# Substitutions in a minibinder against a DUF7352 domain-containing protein

The target was a DUF7352 domain-containing protein from Pseudomonadota.

Target sequence: MRIWKFPLVVTDRQSVLMPAGANLLDVQMQGDECCLWALCDEKAPLSTRHLAMYGTGNPMPDNPGKYVATFQMRGGSLVFHAFESPDLTYTGH

Starting binder sequence: PTLVIDVSDEAAEVIARRPEPLVRVVEEAFEEIGDLEEVRLLLPRPLSEENFRRIRDALERAGFSAEQIKEGGKWYIVIERAQ

Co-folded model of the target and the binder:
Amino acid sequence: MRIWKFPLVVTDRQSVLMPAGANLLDVQMQGDECCLWALCDEKAPLSTRHLAMYGTGNPMPDNPGKYVATFQMRGGSLVFHAFESPDLTYTGH
Amino acid sequence: PTLVIDVSDEAAEVIARRPEPLVRVVEEAFEEIGDLEEVRLLLPRPLSEENFRRIRDALERAGFSAEQIKEGGKWYIVIERAQ
């Protein structure tokens, strides 16, 4: 088991390729990079996981999935909340 | 539409050695999303020529084309159905 760091984009929906069964730990800004840390079983096959990001005050869906983290940008003037979406559906932009 | 999949440095090394799980993910994406035009792997840094070739060759055997590009300051592998 090892902790891996994944680059993220600050966007509504995205997918991440990681070892199956990885435990999502946190999302933070590391400088200008948005990063996800996850505890990974290096022996497990890679598969996709899905994240959604919501700004504070934005409308939420009825089932937003499992909460992962809250992170800040621009000295705290932008605040986002990351969830793991249970859905396979995505929006490409 | 485009599906973007984020890839860590560690995941990139794994798929270069064993690309089959990536190929399966790509196949499933194109099957499940009927109007999907491309899959993009977002990379923290460009793959070496050798690692890119290994991944591209596996994708081509499965019926997909792949190109490594830099766009908007970010590195991607762009994957589409082959002609």
């Amino acid at each position: 088991m090892r902790i891996w760091k994944f680059p993220l984009v600050v966007t509504d929906r995205q997918s991440v390729l990681m070892p199956a069964g990885a435990n999502l730990l946190d999302v933070q800004m590391q400088g200008d990079e948005c990063c996800l840390w996850a505890l990974c079983d290096e022996k497990a096959p890679l598969s996709t996981r899905h994240l959604a990001m919501y700004g504070t005050g934005n409308p939420m869906p009825d089932n937003p999935g499992k909460y992962v983290a809250t992170f800040q940008m621009r000295g705290g003037s932008l605040v986002f909340h990351a969830f793991e979406s249970p859905d396979l559906t995505y929006t490409g932009h | 539409p485009t599906l973007v999949i984020d890839v860590s440095d560690e995941a990139a090394e794994v798929i270069a050695r064993r690309p089959e799980p990536l190929v399966r993910v790509v196949e499933e994406a194109f099957e499940e999303i009927g109007d999907l035009e491309e899959v993009r792997l977002l990379l923290p840094r460009p793959l070496s020529e050798e690692n890119f070739r290994r991944i591209r060759d596996a994708l081509e055997r499965a019926g997909f084309s792949a190109e490594q590009i830099k766009e908007g300051g970010k590195w991607y592998i762009v994957i589409e159905r082959a002609q």

All structures and binding outcomes reported here were computed rather than measured.

## The first strand and nearby positions

In round 1, after Leu3Trp and Glu10Gln, the binder showed a large predicted gain in affinity over the starting design. Leu3 had only grazed target Ser15. The larger Trp3 lay against target Ser15, Thr48, Leu88 and Tyr90, and hydrogen-bonded to Ser15 and the Thr89 backbone. Gln10 met target Trp4, as glutamate had. The indole offered a plausible explanation, although the substitutions were not separated here. Both were carried forward as the parent sequence.

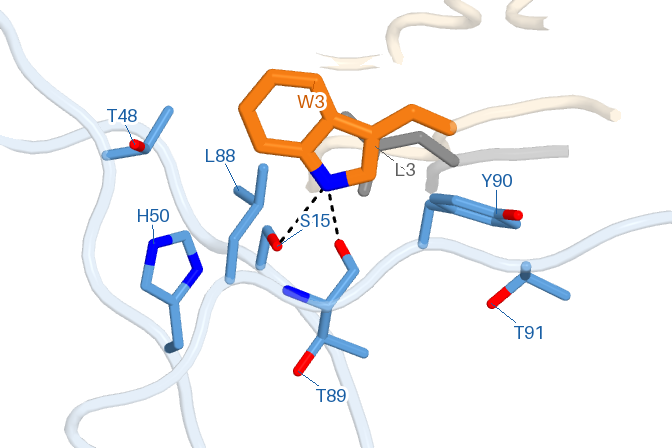
Leu3Trp near target Ser15, Thr48, Leu88 and Tyr90, with the old side chain gray, the new one orange and target residues blue. The close-ups each come from a single predicted structure, whose polar contacts are dashed; the text goes by what most predictions agree on, which may be fewer bonds.

Round 2 evaluated Arg18His for its effect on binding, and the prediction was neutral. Arg18, in a binder loop, had brushed target Glu42, Lys43 and Ala44, while histidine made no lasting contact. That marginal approach apparently mattered little, and the parent was retained.

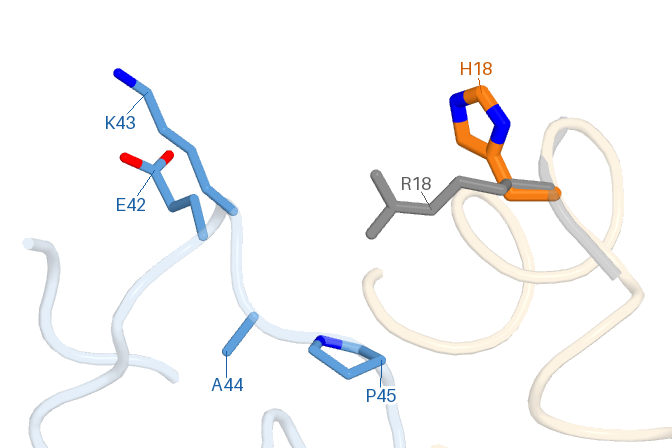
Arg18His near target Glu42, Lys43 and Ala44.

In round 3, Trp3Leu, Asp6Asn and Arg18His greatly weakened predicted affinity. Leu3 gave up nearly all the tryptophan's contacts, His18 again stayed clear, and binder Pro21 left target Pro45 and Leu46. Asn6 kept the backbone hydrogen bonds to target Ser15 and Leu17 and added bonds to Gln14 and the Pro7 backbone. The losses may have outweighed these additions, but no single cause was isolated. The variant was discarded.

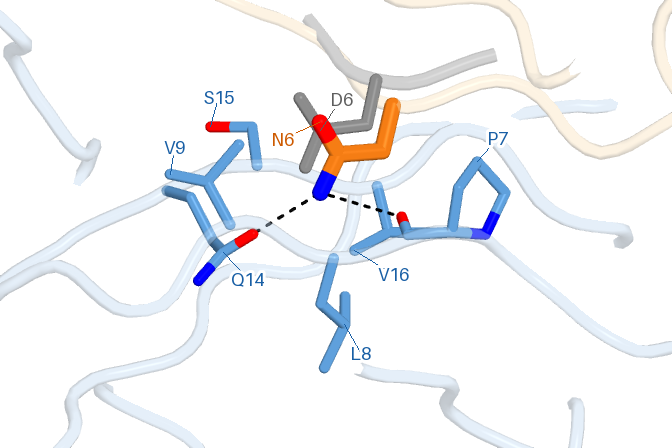
Asp6Asn near target Pro7, Leu8, Gln14 and Val16.

In round 4, the Val4Asn, Ile5Tyr and Pro21Phe variant was predicted to bind far more weakly than the parent sequence. Asn4 traded nonpolar contact with target His93 for a hydrogen bond to its backbone, and Phe21, on the second helix, additionally reached target Ala44. Tyr5 lost target Val16, while binder Trp3 and Val7 lost target Thr48 and Leu17, respectively. A bulky ring in the middle of the strand may have displaced its neighbors. None of the substitutions was kept.

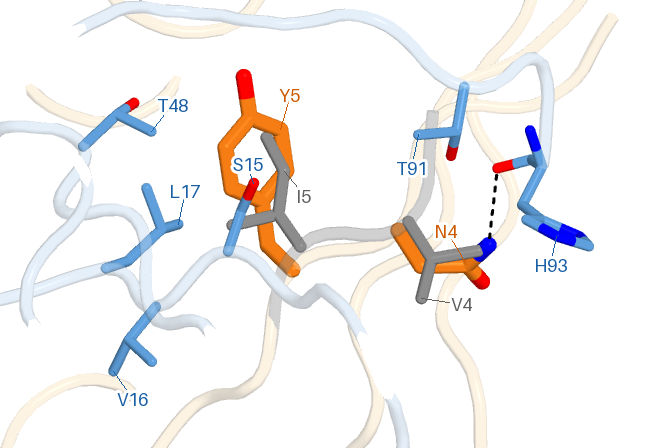
Ile5Tyr and Val4Asn near target Ser15, Leu17, Thr48 and His93.

With Ile5Thr and Ala11Phe in place in round 5, predicted binding fell sharply. The complex could not be modelled reliably, so the new contacts were unknown. Ile5 had rested on target Ser15, Val16, Leu17 and Thr48, and Ala11, on the first helix, had sat close to target Trp4, Leu17 and Leu46. Threonine may have been too polar, or phenylalanine too large. The parent stood.

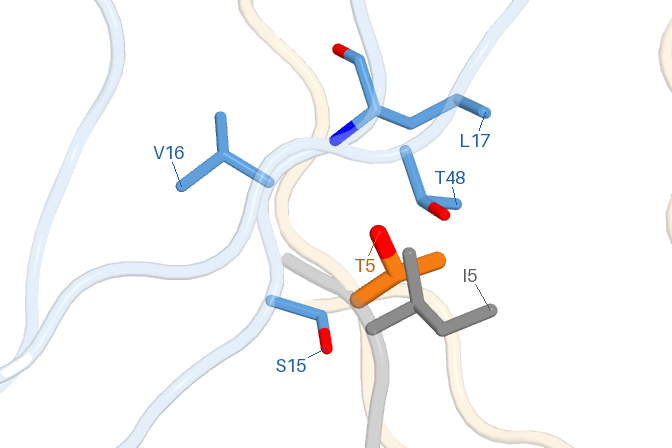
Ile5Thr near target Ser15, Val16, Leu17 and Thr48.

After Asp6Arg, Ile33Thr and Lys74Leu in round 6, the binder showed a predicted loss in affinity. Arg6 preserved the backbone pairing and extended to target Leu8 and Val9. Thr33 lost the hydrophobic contact of isoleucine with target Leu88 and Tyr90, and Leu74 lost a faint approach to target Val9. The vacated patch at position 33 was one possible cause, and the variant was dropped.

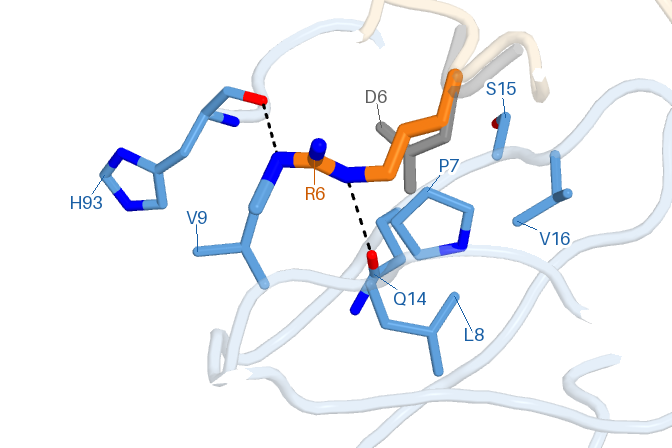
Asp6Arg near target Leu8, Val9 and Val16.

## The helices and the strand beside them

Round 7 evaluated Ala11Val alone, and the predicted effect was favorable. Valine turned the glancing approach of alanine into firm contact with target Trp4 and Leu17, probably filling a small hydrophobic gap. Binder Trp3 also gained target His50 and binder Val25 gained Leu17, although binder Val14 and Pro21 lost target Leu46 and Pro45, respectively. Val11 entered the parent sequence.

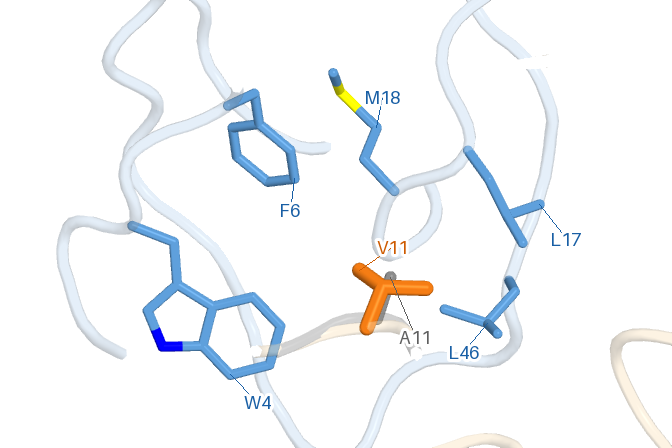
Ala11Val near target Trp4, Leu17 and Leu46.

In round 8, Asp6Asn and Arg17Glu left predicted affinity about as it was. Asn6 retained the backbone pairing and added a hydrogen bond to target Gln14, without evident benefit. Binder position 17 had no stable target contact with either charge. The parent was unchanged.

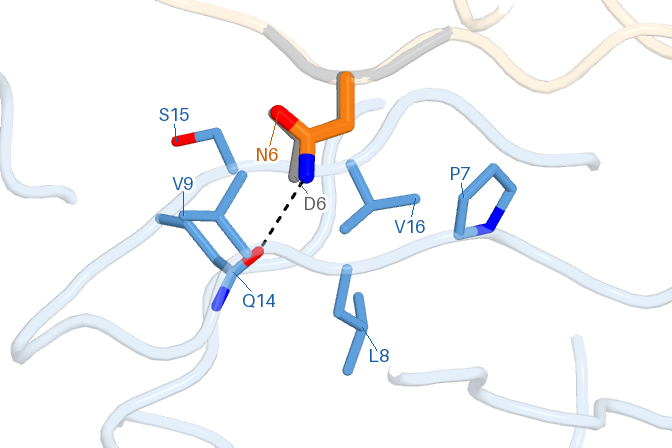
Asp6Asn near target Gln14, Ser15 and Val16.

In round 9, the Leu22Phe, Glu37Thr and Lys74Met variant had a weaker predicted association than the parent sequence. Phe22 pressed on target Leu17, which leucine had only skimmed, but binder Val25 lost Leu17 and binder Pro21 lost target Leu46. The ring may have shifted the second helix, even though binder Ile15 gained Leu46. Neither Thr37 nor Met74 engaged the target. The variant was set aside.

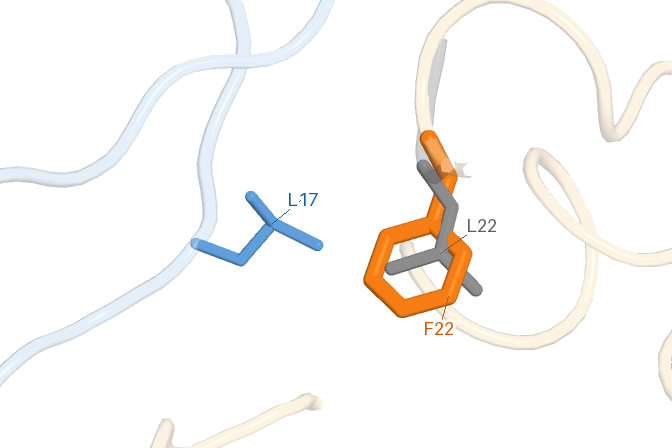
Leu22Phe beside target Leu17.

With Asp6Asn and Asp35Gly in place in round 10, predicted binding stayed level. Asn6 again bonded to target Gln14, and binder loop position 35 remained out of contact. A few contacts slipped elsewhere, including binder Trp3 with target His50, at no apparent net cost. Neither substitution was adopted.

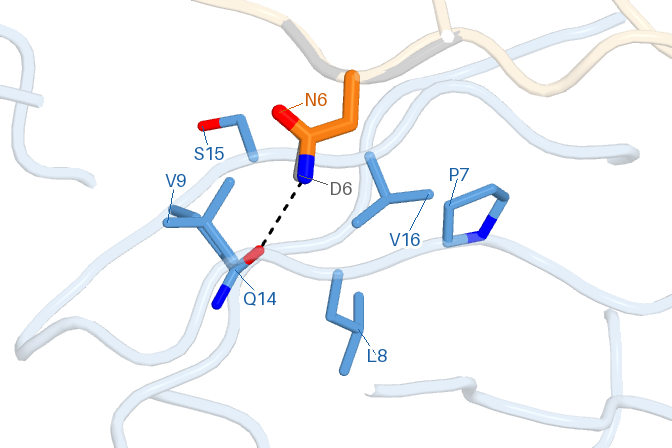
Asp6Asn near target Gln14, Ser15 and Val16.

After Thr2Val, Ile15Ser and Leu22Val in round 11, predicted affinity was on a par with the parent sequence. All three positions stayed marginal: position 2 near target Tyr90, Thr91 and Gly92, position 15 near Leu46, and position 22 near Leu17 and now Leu46. Such light contact probably explained the tolerance. The parent was kept.

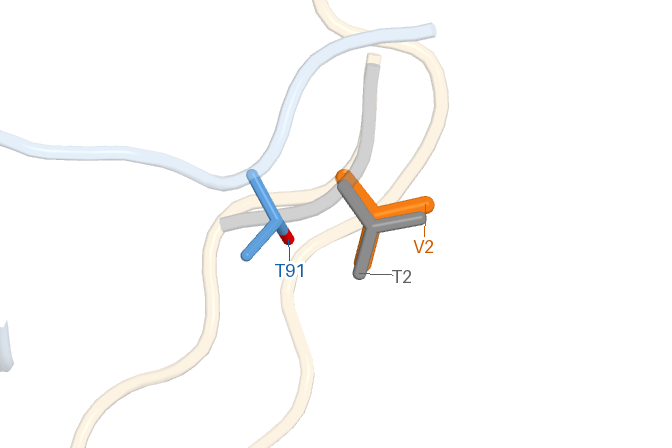
Thr2Val beside target Thr91.

## The binder loops, second helix and first strand

Round 12 evaluated Pro21Leu, Asp35Gly and Pro44Val together, and the prediction was favorable. Leu21 covered target Pro45 as well as Leu46, and binder Val25 gained Leu46. Val44 reached target Pro7, where proline had made no persistent contact, while Gly35 remained detached. Added hydrophobic burial at both ends of the interface was the likely reason, although the contributions could not be separated. All three substitutions joined the parent sequence.

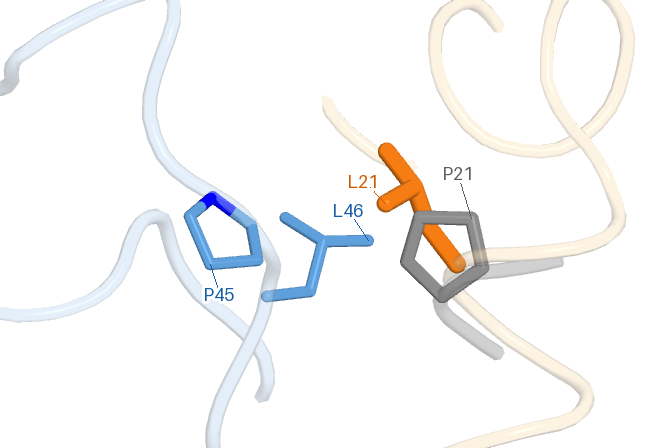
Pro21Leu near target Pro45 and Leu46.

In round 13, Val4Pro left predicted affinity essentially unchanged. The side chain exchanged contact with target His93 for Thr91. Proline lacks a backbone NH, so this strand position apparently did not need to donate a hydrogen bond. Val4 was retained.

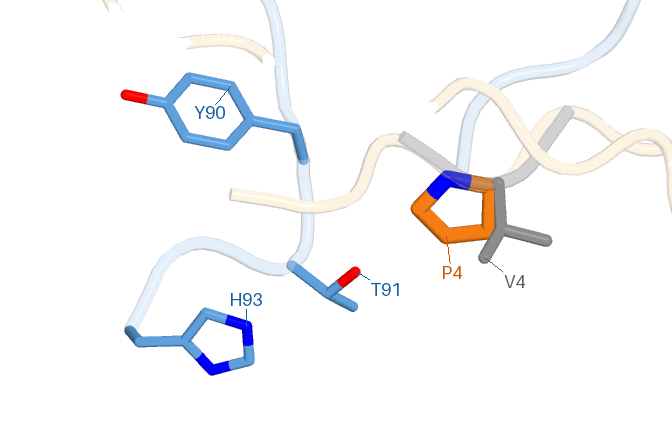
Val4Pro near target Tyr90, Thr91 and His93.

In round 14, the Trp3Leu variant was predicted to bind about as strongly as the parent sequence. Leucine lost the hydrogen bond to target Ser15 and the contacts with Thr48, His50 and Leu88, and only grazed Ser15 and Tyr90. The contacts did not explain this tolerance. The substitutions acquired since round 3 may have reduced reliance on the indole, or its role may have been smaller than it appeared. Trp3 stayed.

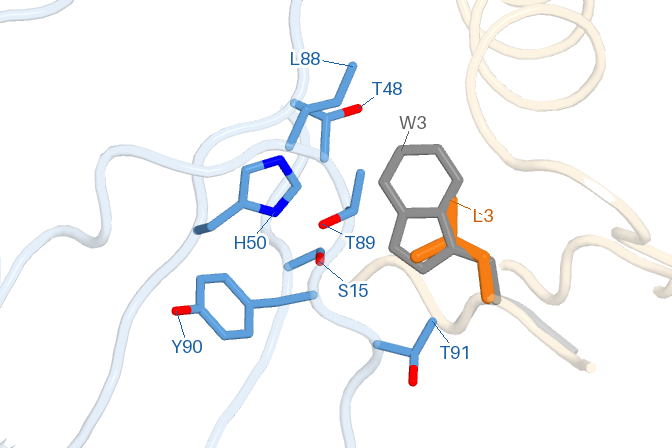
Trp3Leu near target Ser15, Thr48, His50, Leu88 and Tyr90.

With Arg18Leu and Val44Ile in place in round 15, predicted binding held steady. Ile44 met target Pro7 just as valine had, so its extra carbon seemed to add little. Leu18 lost a slight approach to target Lys43, and binder Ile33 left target Leu88. The parent was retained.

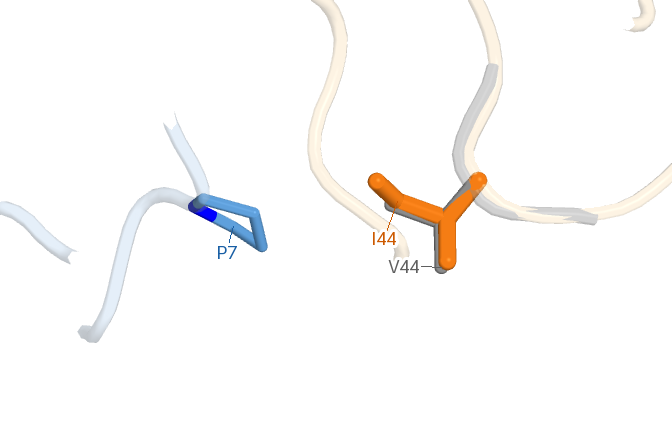
Val44Ile beside target Pro7.

After Asp6Tyr and Lys74Phe in round 16, the binder showed a predicted loss in affinity. Tyr6 kept the backbone pairing and reached target Val9 and Gln14, but lost the aspartate's hydrogen bond to target His93, which also parted from binder Val4. Phe74 lost the light contact with target Val9. Either substitution could have been responsible, and neither was kept.

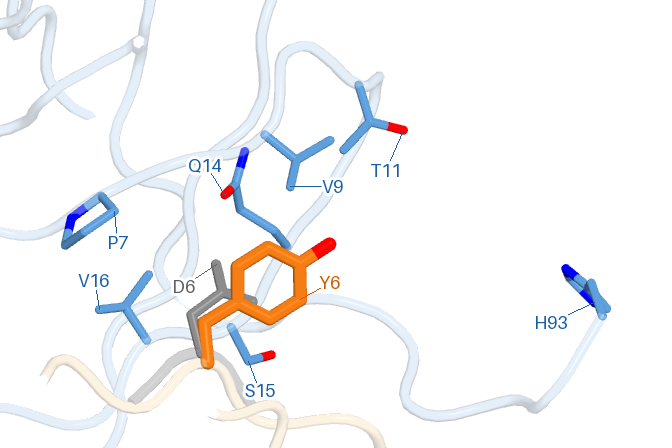
Asp6Tyr near target Val9, Gln14, Val16 and His93.

## The complete interface

The best design came from round 12 and carried Leu3Trp, Glu10Gln, Ala11Val, Pro21Leu, Asp35Gly and Pro44Val. Its interface was modelled with confidence, and its predicted binding was far better than that of the starting design.

Final binder sequence: PTWVIDVSDQVAEVIARRPELLVRVVEEAFEEIGGLEEVRLLLVRPLSEENFRRIRDALERAGFSAEQIKEGGKWYIVIERAQ

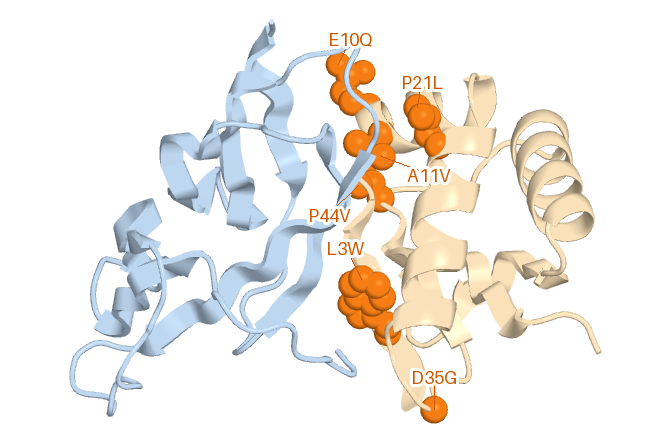
The final complex, with the target pale blue, the binder pale orange and side chains that differ from the start shown as orange spheres.

The predictions favored a binder strand paired through the backbone of position 6 with target Ser15 and Leu17, flanked by moderately sized aliphatic side chains. On the binder, these were Ile5 against target Leu17 and Thr48, Val7, Val11 and Val25 around target Leu17, Leu21 on target Pro45 and Leu46, Ile33 on target Leu88 and Tyr90, and valine or isoleucine at position 44 on target Pro7. Valine in place of alanine at position 11 was the only gain traced to a single substitution. Tryptophan at position 3 made broad contact, but leucine served about equally in the final background. Position 6 accommodated aspartate or asparagine, and binder positions 2, 15, 17, 18 and 35 appeared permissive.

The predictions disfavored variants that replaced Ile5, placed phenylalanine at position 11, 21 or 22, made position 33 polar, put arginine or tyrosine at position 6, or exchanged Lys74 for a hydrophobic residue. Each of these was tested only alongside other substitutions, so the individual cautions remained provisional.